Interviewer: The target is the anaphase-promoting complex subunit 4 WD40 domain-containing protein from Endozoicomonas sp. 8E, possibly just one domain of it: MVRKNTIHENNVASAALSAEACHLLTGSRDNTAKIYRHMADGSWETITTIPHESWVNATVFSLDGEHALTASRDGTAKIYSLGCDGSWSEKACLSHDGWVQSASFSDDGSYVVTAGGHMVKITELKRSDLLPASPLFQRICTIL

The starting minibinder is: MEVNLYDIKEEGIYQLDEDIYLIVKRPFNDDPNEPVEGYIKVKDFWFKVVYLSGKFNIESIKI

Predicted complex (target, then binder):
Amino acid sequence: MVRKNTIHENNVASAALSAEACHLLTGSRDNTAKIYRHMADGSWETITTIPHESWVNATVFSLDGEHALTASRDGTAKIYSLGCDGSWSEKACLSHDGWVQSASFSDDGSYVVTAGGHMVKITELKRSDLLPASPLFQRICTIL
Amino acid sequence: MEVNLYDIKEEGIYQLDEDIYLIVKRPFNDDPNEPVEGYIKVKDFWFKVVYLSGKFNIESIKI
């Protein structure tokens, strides 16, 4: 059986692994990013496709693995966050006046710095939708 | 918030907002082979900022 959720339409331009390798995030010249979950059988399953309007050239996880960021030539950076049910949802879409080339999270995931052109943007992620910092909720994906 | 690094012509420490500072070690100049270098401090968090040959690199760092 063909595993459709493991194939991008174009060259993968970036990839990131979360801490403890629970998730993989890829960015592609097919204008999508994908978040994969590491399954108990050792395979990777696509759980989220993040659309953009141009190449996704940078991908980053926060240190705790609960936030994912994509940066695109479409002038946006998108931030997705892991919910307590294991799903990922969009929290923010940050706009630049040109390609977003690079980004990084603060260590606690509360701030994001994005850069492109000559601009640097600093964005606070509000904690109103975040669960209390508890690694147990986020570590169920450990391979047994 | 945002800042245009091209507008910063001298090294120094610039307060961009309450709890947000930009530290410029090497500003934009006429030599494209010389990197622009600096740091961003947001509260107790630090980021290293490098711009070289048209590309940014932003990296969270520990001080």

Designer: Every structure here, and every gain, loss or lack of change, is computed rather than measured.

Interviewer: What does G38I, in the binder's fourth strand, do?

Designer: It is expected to enhance affinity, and it becomes the baseline. Neither glycine nor isoleucine has a steady target contact here, so the benefit may be indirect: a branched hydrophobic residue generally supports a strand better than flexible glycine. Elsewhere, binder E2 gains a salt bridge to target K121, and some packing rearranges.

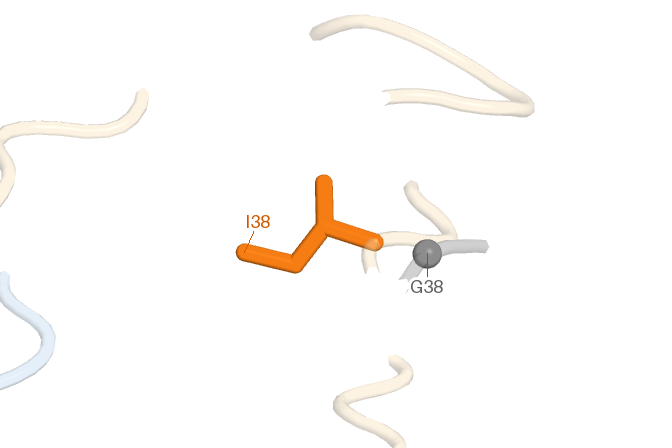
G38I, with the old side chain gray and the new one orange; target residues, blue in close-ups, are too distant to appear. These views use one predicted model apiece and draw its polar contacts as dashes; some don't hold up in repeat predictions, and the text doesn't count them.

Interviewer: How about L5F in the first strand with F56M in the sixth?

Designer: Predicted affinity falls sharply. Binder F56 lies against target Q101, A115 through H118, and V120. Methionine retains only A115, H118 and V120, and the backbone hydrogen bond to Q101 goes. Binder F5 keeps its backbone bond to target H118 but loses leucine's packing there. Either substitution could be responsible.

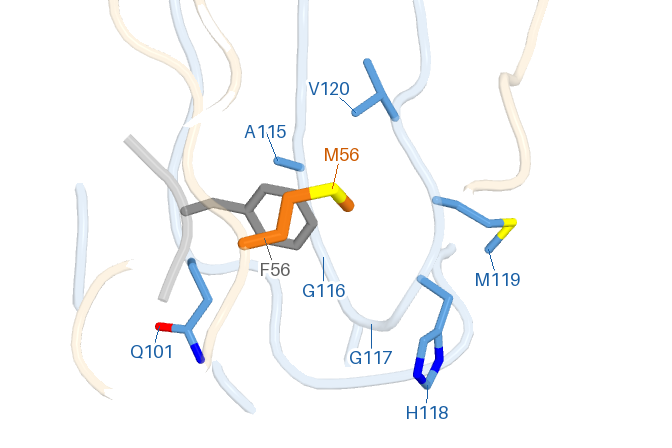
F56M beside target Q101, A115, H118 and V120.

Interviewer: And F45H, in the fifth strand?

Designer: That is expected to hurt. Histidine still rests against target S106, D108 and Y111, and even adds a hydrogen bond to D108. Perhaps that bond cannot repay the cost of removing water from a more polar ring.

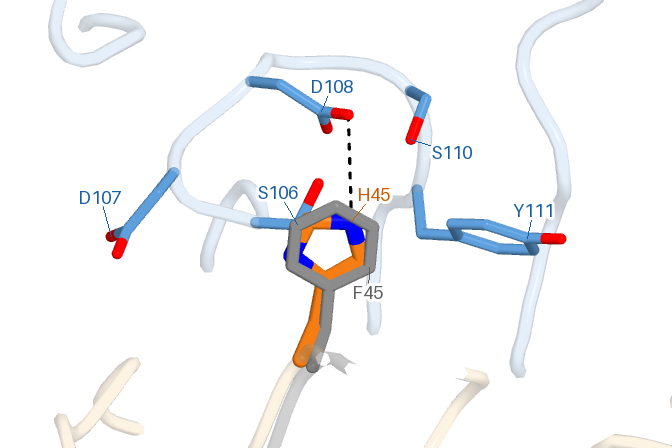
F45H near target S106, D108 and Y111.

Interviewer: What happens with E2K in the opening loop and Y6F in the first strand?

Designer: The modelled interface deteriorates. Reversing the charge at binder position 2 trades a salt bridge with target K121 for one with D97. Binder F6 still touches target H118 but, lacking tyrosine's hydroxyl, no longer hydrogen bonds to it. This variant cannot separate the two effects.

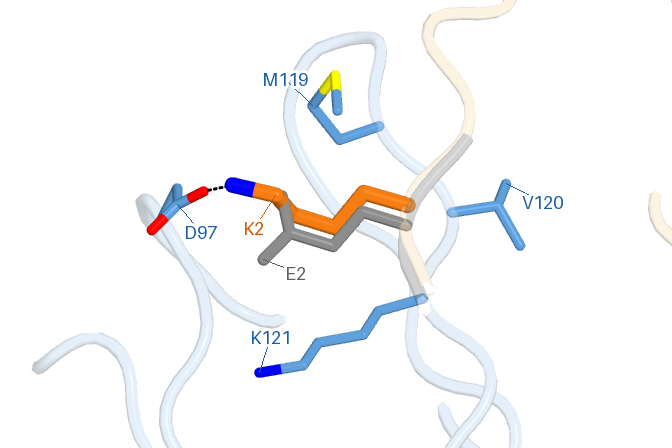
E2K with target D97, M119 and K121.

Interviewer: What about V42Y in the fourth strand, with K43Q in the adjoining loop?

Designer: They are expected to reduce affinity greatly. Both original residues lean on target Y111, and the variant has no reliable placement on the target, so its contacts cannot be read. Crowding by the larger tyrosine is only a guess.

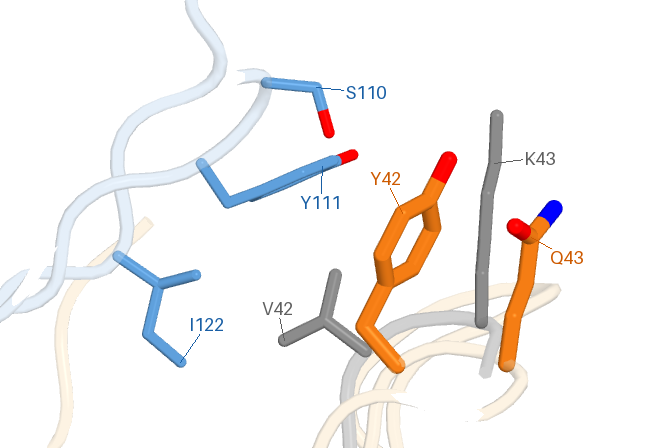
V42Y and K43Q with target S110, Y111 and I122.

Interviewer: And F47I with N57T, in the fifth and sixth strands?

Designer: Predicted affinity drops steeply. The ring of binder F47 spans target S104, F105, S106 and V113, while isoleucine reaches only the latter two. Binder S60 also loses its backbone hydrogen bond to target S104. Binder position 57 merely grazes target S102 either way, so I suspect the missing ring, though it is not tested alone.

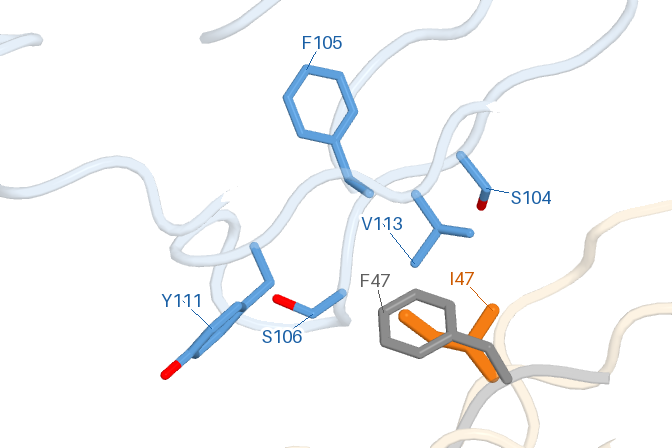
F47I against target S104, F105, S106 and V113.

Interviewer: How do E2D and V3I in the opening loop fare with I58V in the sixth strand?

Designer: The modelled interface improves, and all three join G38I in the baseline. Binder D2 preserves the salt bridge to target K121, and I3 the backbone pairing with target V120. The smaller V58 keeps its backbone bond to target S102 and packs against S102, A103 and V113, giving up S104, T114 and A115. These contacts do not explain the gain.

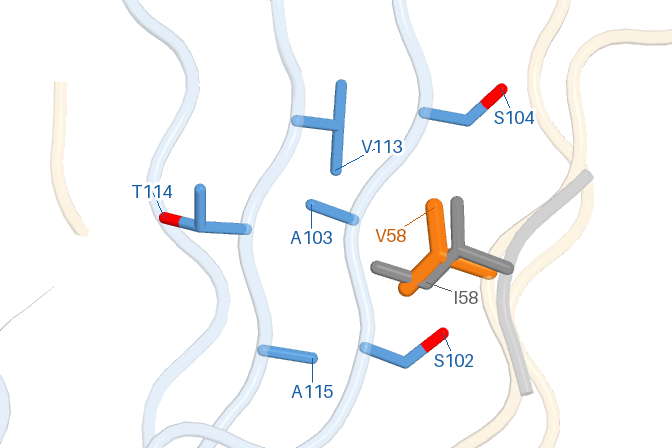
I58V beside target S102, A103, S104 and V113.

Interviewer: What about E37K, F45H and S60V, across strands four to six?

Designer: Together they are expected to reduce affinity. Binder position 37 has no lasting target contact in either form, and H45 retains the phenylalanine's packing partners. V60 loses serine's backbone bond to target S104. The binder also shifts, and its M1 and D2 lose contacts with target I122, M119 and K121. F45H is unfavorable alone, so it may contribute here.

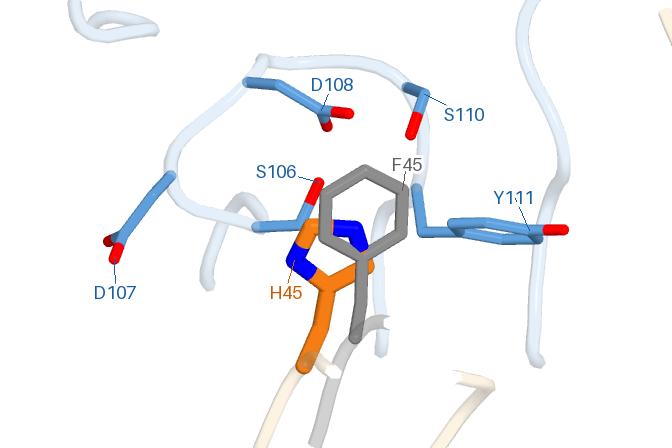
F45H among target S106, D107, D108 and Y111.

Interviewer: What does I38R do in the fourth strand?

Designer: Predicted affinity falls a long way. Neither residue steadily touches the target, yet binder Y6 loses its hydrogen bond to target H118, and F56 its packing against target V120. With isoleucine ahead of both glycine and arginine, I infer that hydrophobic bulk here helps the binder hold its shape.

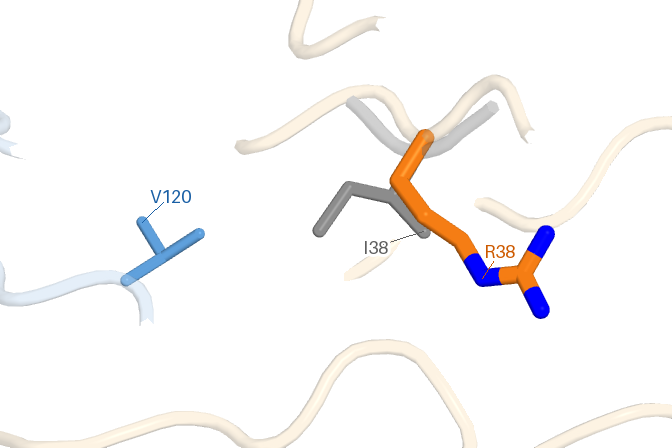
I38R with target V120.

Interviewer: And I3Y, in the opening loop?

Designer: It is expected to hurt. The binder repositions: its residue 3 leaves its backbone partner, target V120, to pair with I140 and T142 and lie against R139. Binder D17 gains a salt bridge to that arginine, but M1 and D2 lose contacts around target M119 to I122. The exchange apparently does not pay in this variant.

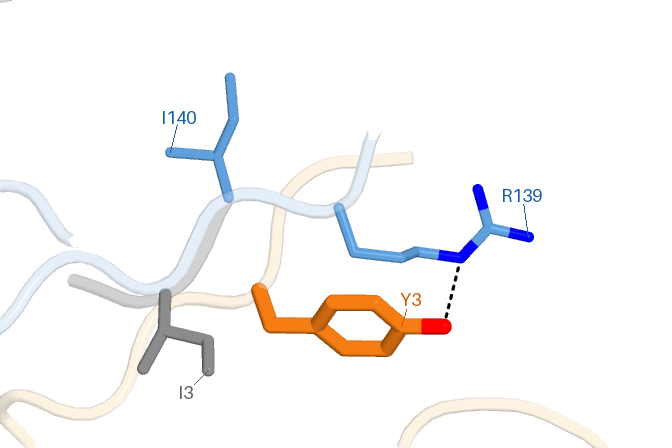
I3Y near target R139 and I140, with the old binder laid onto the new pose.

Interviewer: How about Y6N in the first strand with F56W in the sixth?

Designer: Predicted affinity is essentially unchanged, so the baseline stays. Binder N6 touches target H118 without tyrosine's hydrogen bond. W56 keeps the bond to target Q101 and most of the packing, losing H118 but adding a hydrogen bond to the G117 backbone. A larger aromatic seems tolerated, although opposing effects could be cancelling.

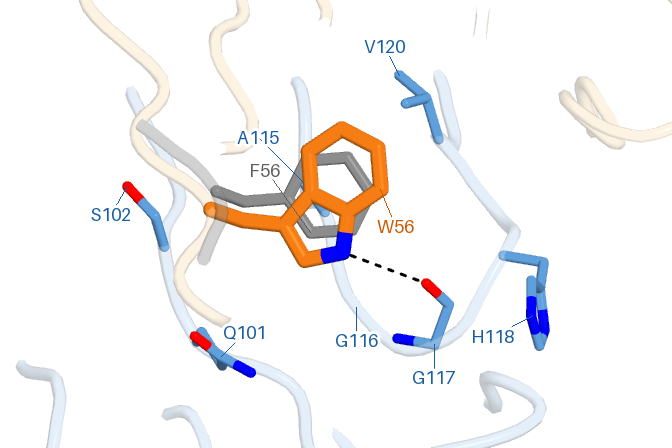
F56W beside target Q101, A115, G116, G117 and V120.

Interviewer: What comes of I20M in the third strand and F47L in the fifth?

Designer: The modelled interface deteriorates. Binder position 20 only brushes target I122, before and after. L47 keeps target V113 and reaches I122 but lets go of S104 through S106, while binder V58 loses its backbone bond to target S102. This again suggests that a flat ring covers that stretch better than a branched chain.

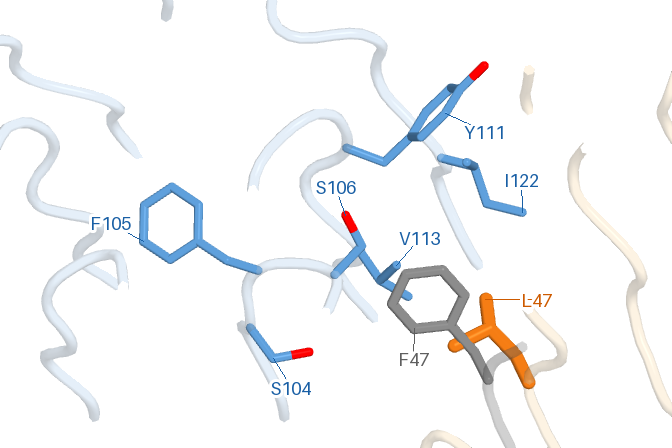
F47L with target S104, F105, S106, V113 and I122.

Interviewer: And F56L on its own?

Designer: Predicted affinity falls. Leucine maintains the backbone bond to target Q101 and packing against A115 and G116, but no longer packs against Q101, H118 or V120. Glycine leaves the target's backbone exposed, and a broad ring probably covers it best, which also fits the methionine and tryptophan variants.

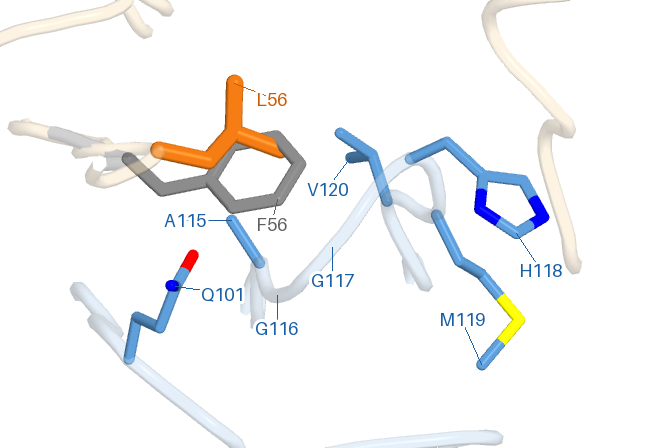
F56L near target Q101, A115, G116, H118 and V120.

Interviewer: What about L5K in the first strand and S60A in the sixth?

Designer: Predicted affinity rises, and both enter the baseline. The binder shifts, with position 5 leaving target H118 to lie against I140, plausibly through lysine's long hydrocarbon stem. Binder N4 and Y6 form backbone bonds with target I140, while M1 and D2 lose contacts around target M119 to I122. Binder A60 only skims target S104 and F105, without serine's backbone bond. The new strand pairing may explain the gain, but neither substitution is isolated, and I3Y shows that reaching this segment is not sufficient.

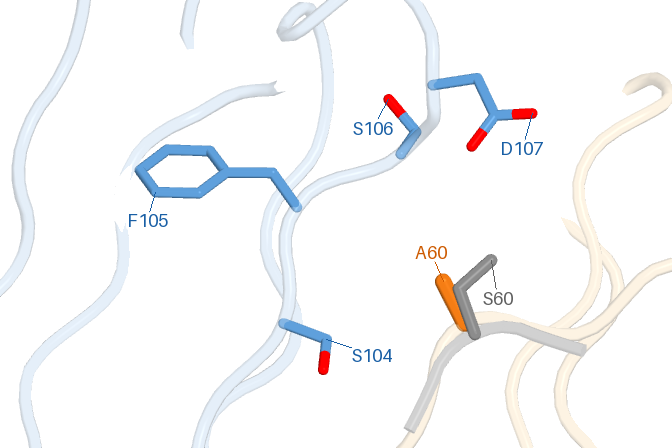
S60A beside target S104 through D107.

Interviewer: How does Y6R in the first strand do with F47L and Y51I in the fifth?

Designer: The combination is expected to hurt badly. In the baseline, binder Y6 pairs with target I140 and T142 and packs against R139 and C141. Binder F47 covers target S104 through S106 and V113, and Y51 meets target L144. With all three rings replaced, no trustworthy arrangement emerges, so I cannot apportion the loss.

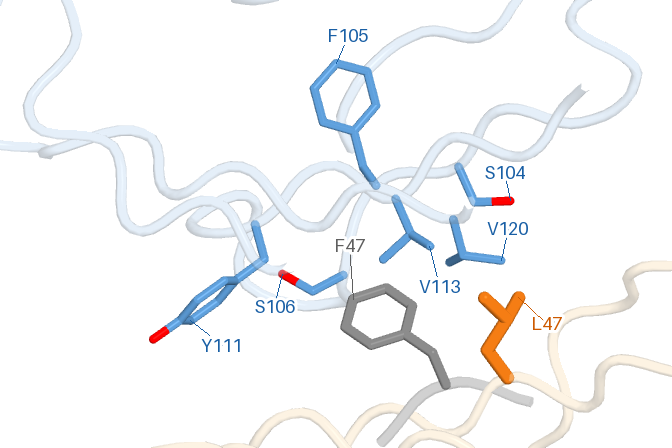
F47L with target S104, F105, S106 and V113.

Interviewer: And I8Y with L22I, in the first and third strands?

Designer: They are expected to reduce affinity. Both positions still touch target C141, and Y8 keeps the backbone pairing with target T142. However, binder N4 loses its bond to target I140, and binder Y6 and K9 lose packing against target C141 and I143, respectively. The altered shapes may disturb the neighboring strand pairing.

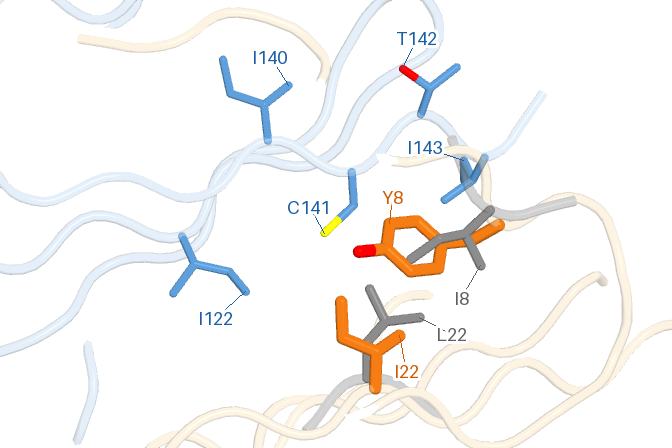
I8Y and L22I near target I140, C141, T142 and I143.

Interviewer: What does V36F do in the fourth strand?

Designer: Predicted affinity holds about level, so it is not adopted. Phenylalanine packs against target I143 and L144, which valine scarcely reaches, but binder K9 loses its contacts with those same residues. One contact seems simply to replace another.

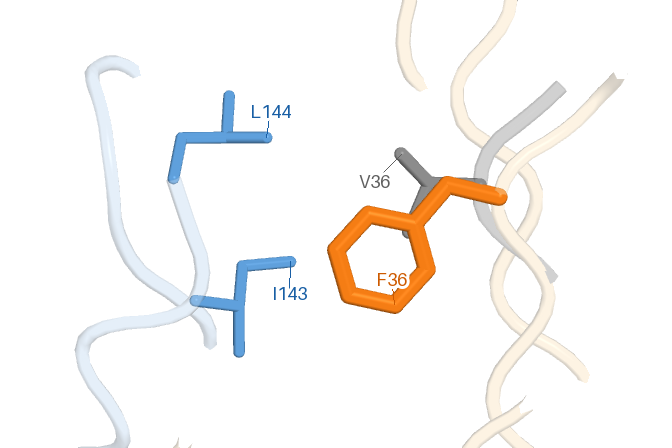
V36F beside target I143 and L144.

Interviewer: Which design comes out best overall?

Designer: The baseline carrying E2D, V3I, L5K, G38I, I58V and S60A. Its modelled interface is confidently placed and greatly improved over the start: MDINKYDIKEEGIYQLDEDIYLIVKRPFNDDPNEPVEIYIKVKDFWFKVVYLSGKFNVEAIKI

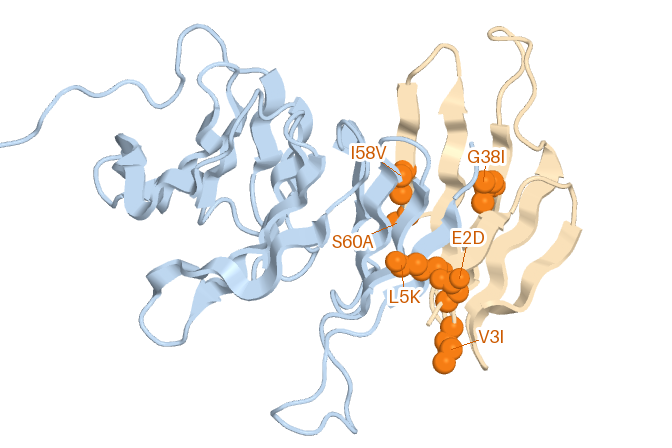
The final complex, with the target pale blue, the binder pale orange and side chains that differ from the start as orange spheres.

Interviewer: What does this target want from a binder?

Designer: The predictions favor backbone hydrogen bonding along two target segments. Binder G54, F56 and V58 bond to target Q101, S102 and S104, while binder N4, Y6 and I8 pair with target I140 and T142.

They also favor hydrophobic aromatic rings on the binder: F45 over target S106 to D108, F47 over target S104 to S106 and V113, and F56 against target Q101, A115, G116, I143 and L144. Aliphatic residues fill in, with binder I38 now meeting target I143, V42 meeting target Y111, and I40 and V58 meeting target V113. Binder D17 and K62 supply complementary charges for target R139 and D107, though neither is varied.

On the binder, the predictions argue against glycine or arginine at 38, histidine at 45, leucine at 56 and tyrosine at 3. Aliphatic replacements at 47 and the V42Y and K43Q pair also look unfavorable, although that evidence comes only from combined substitutions.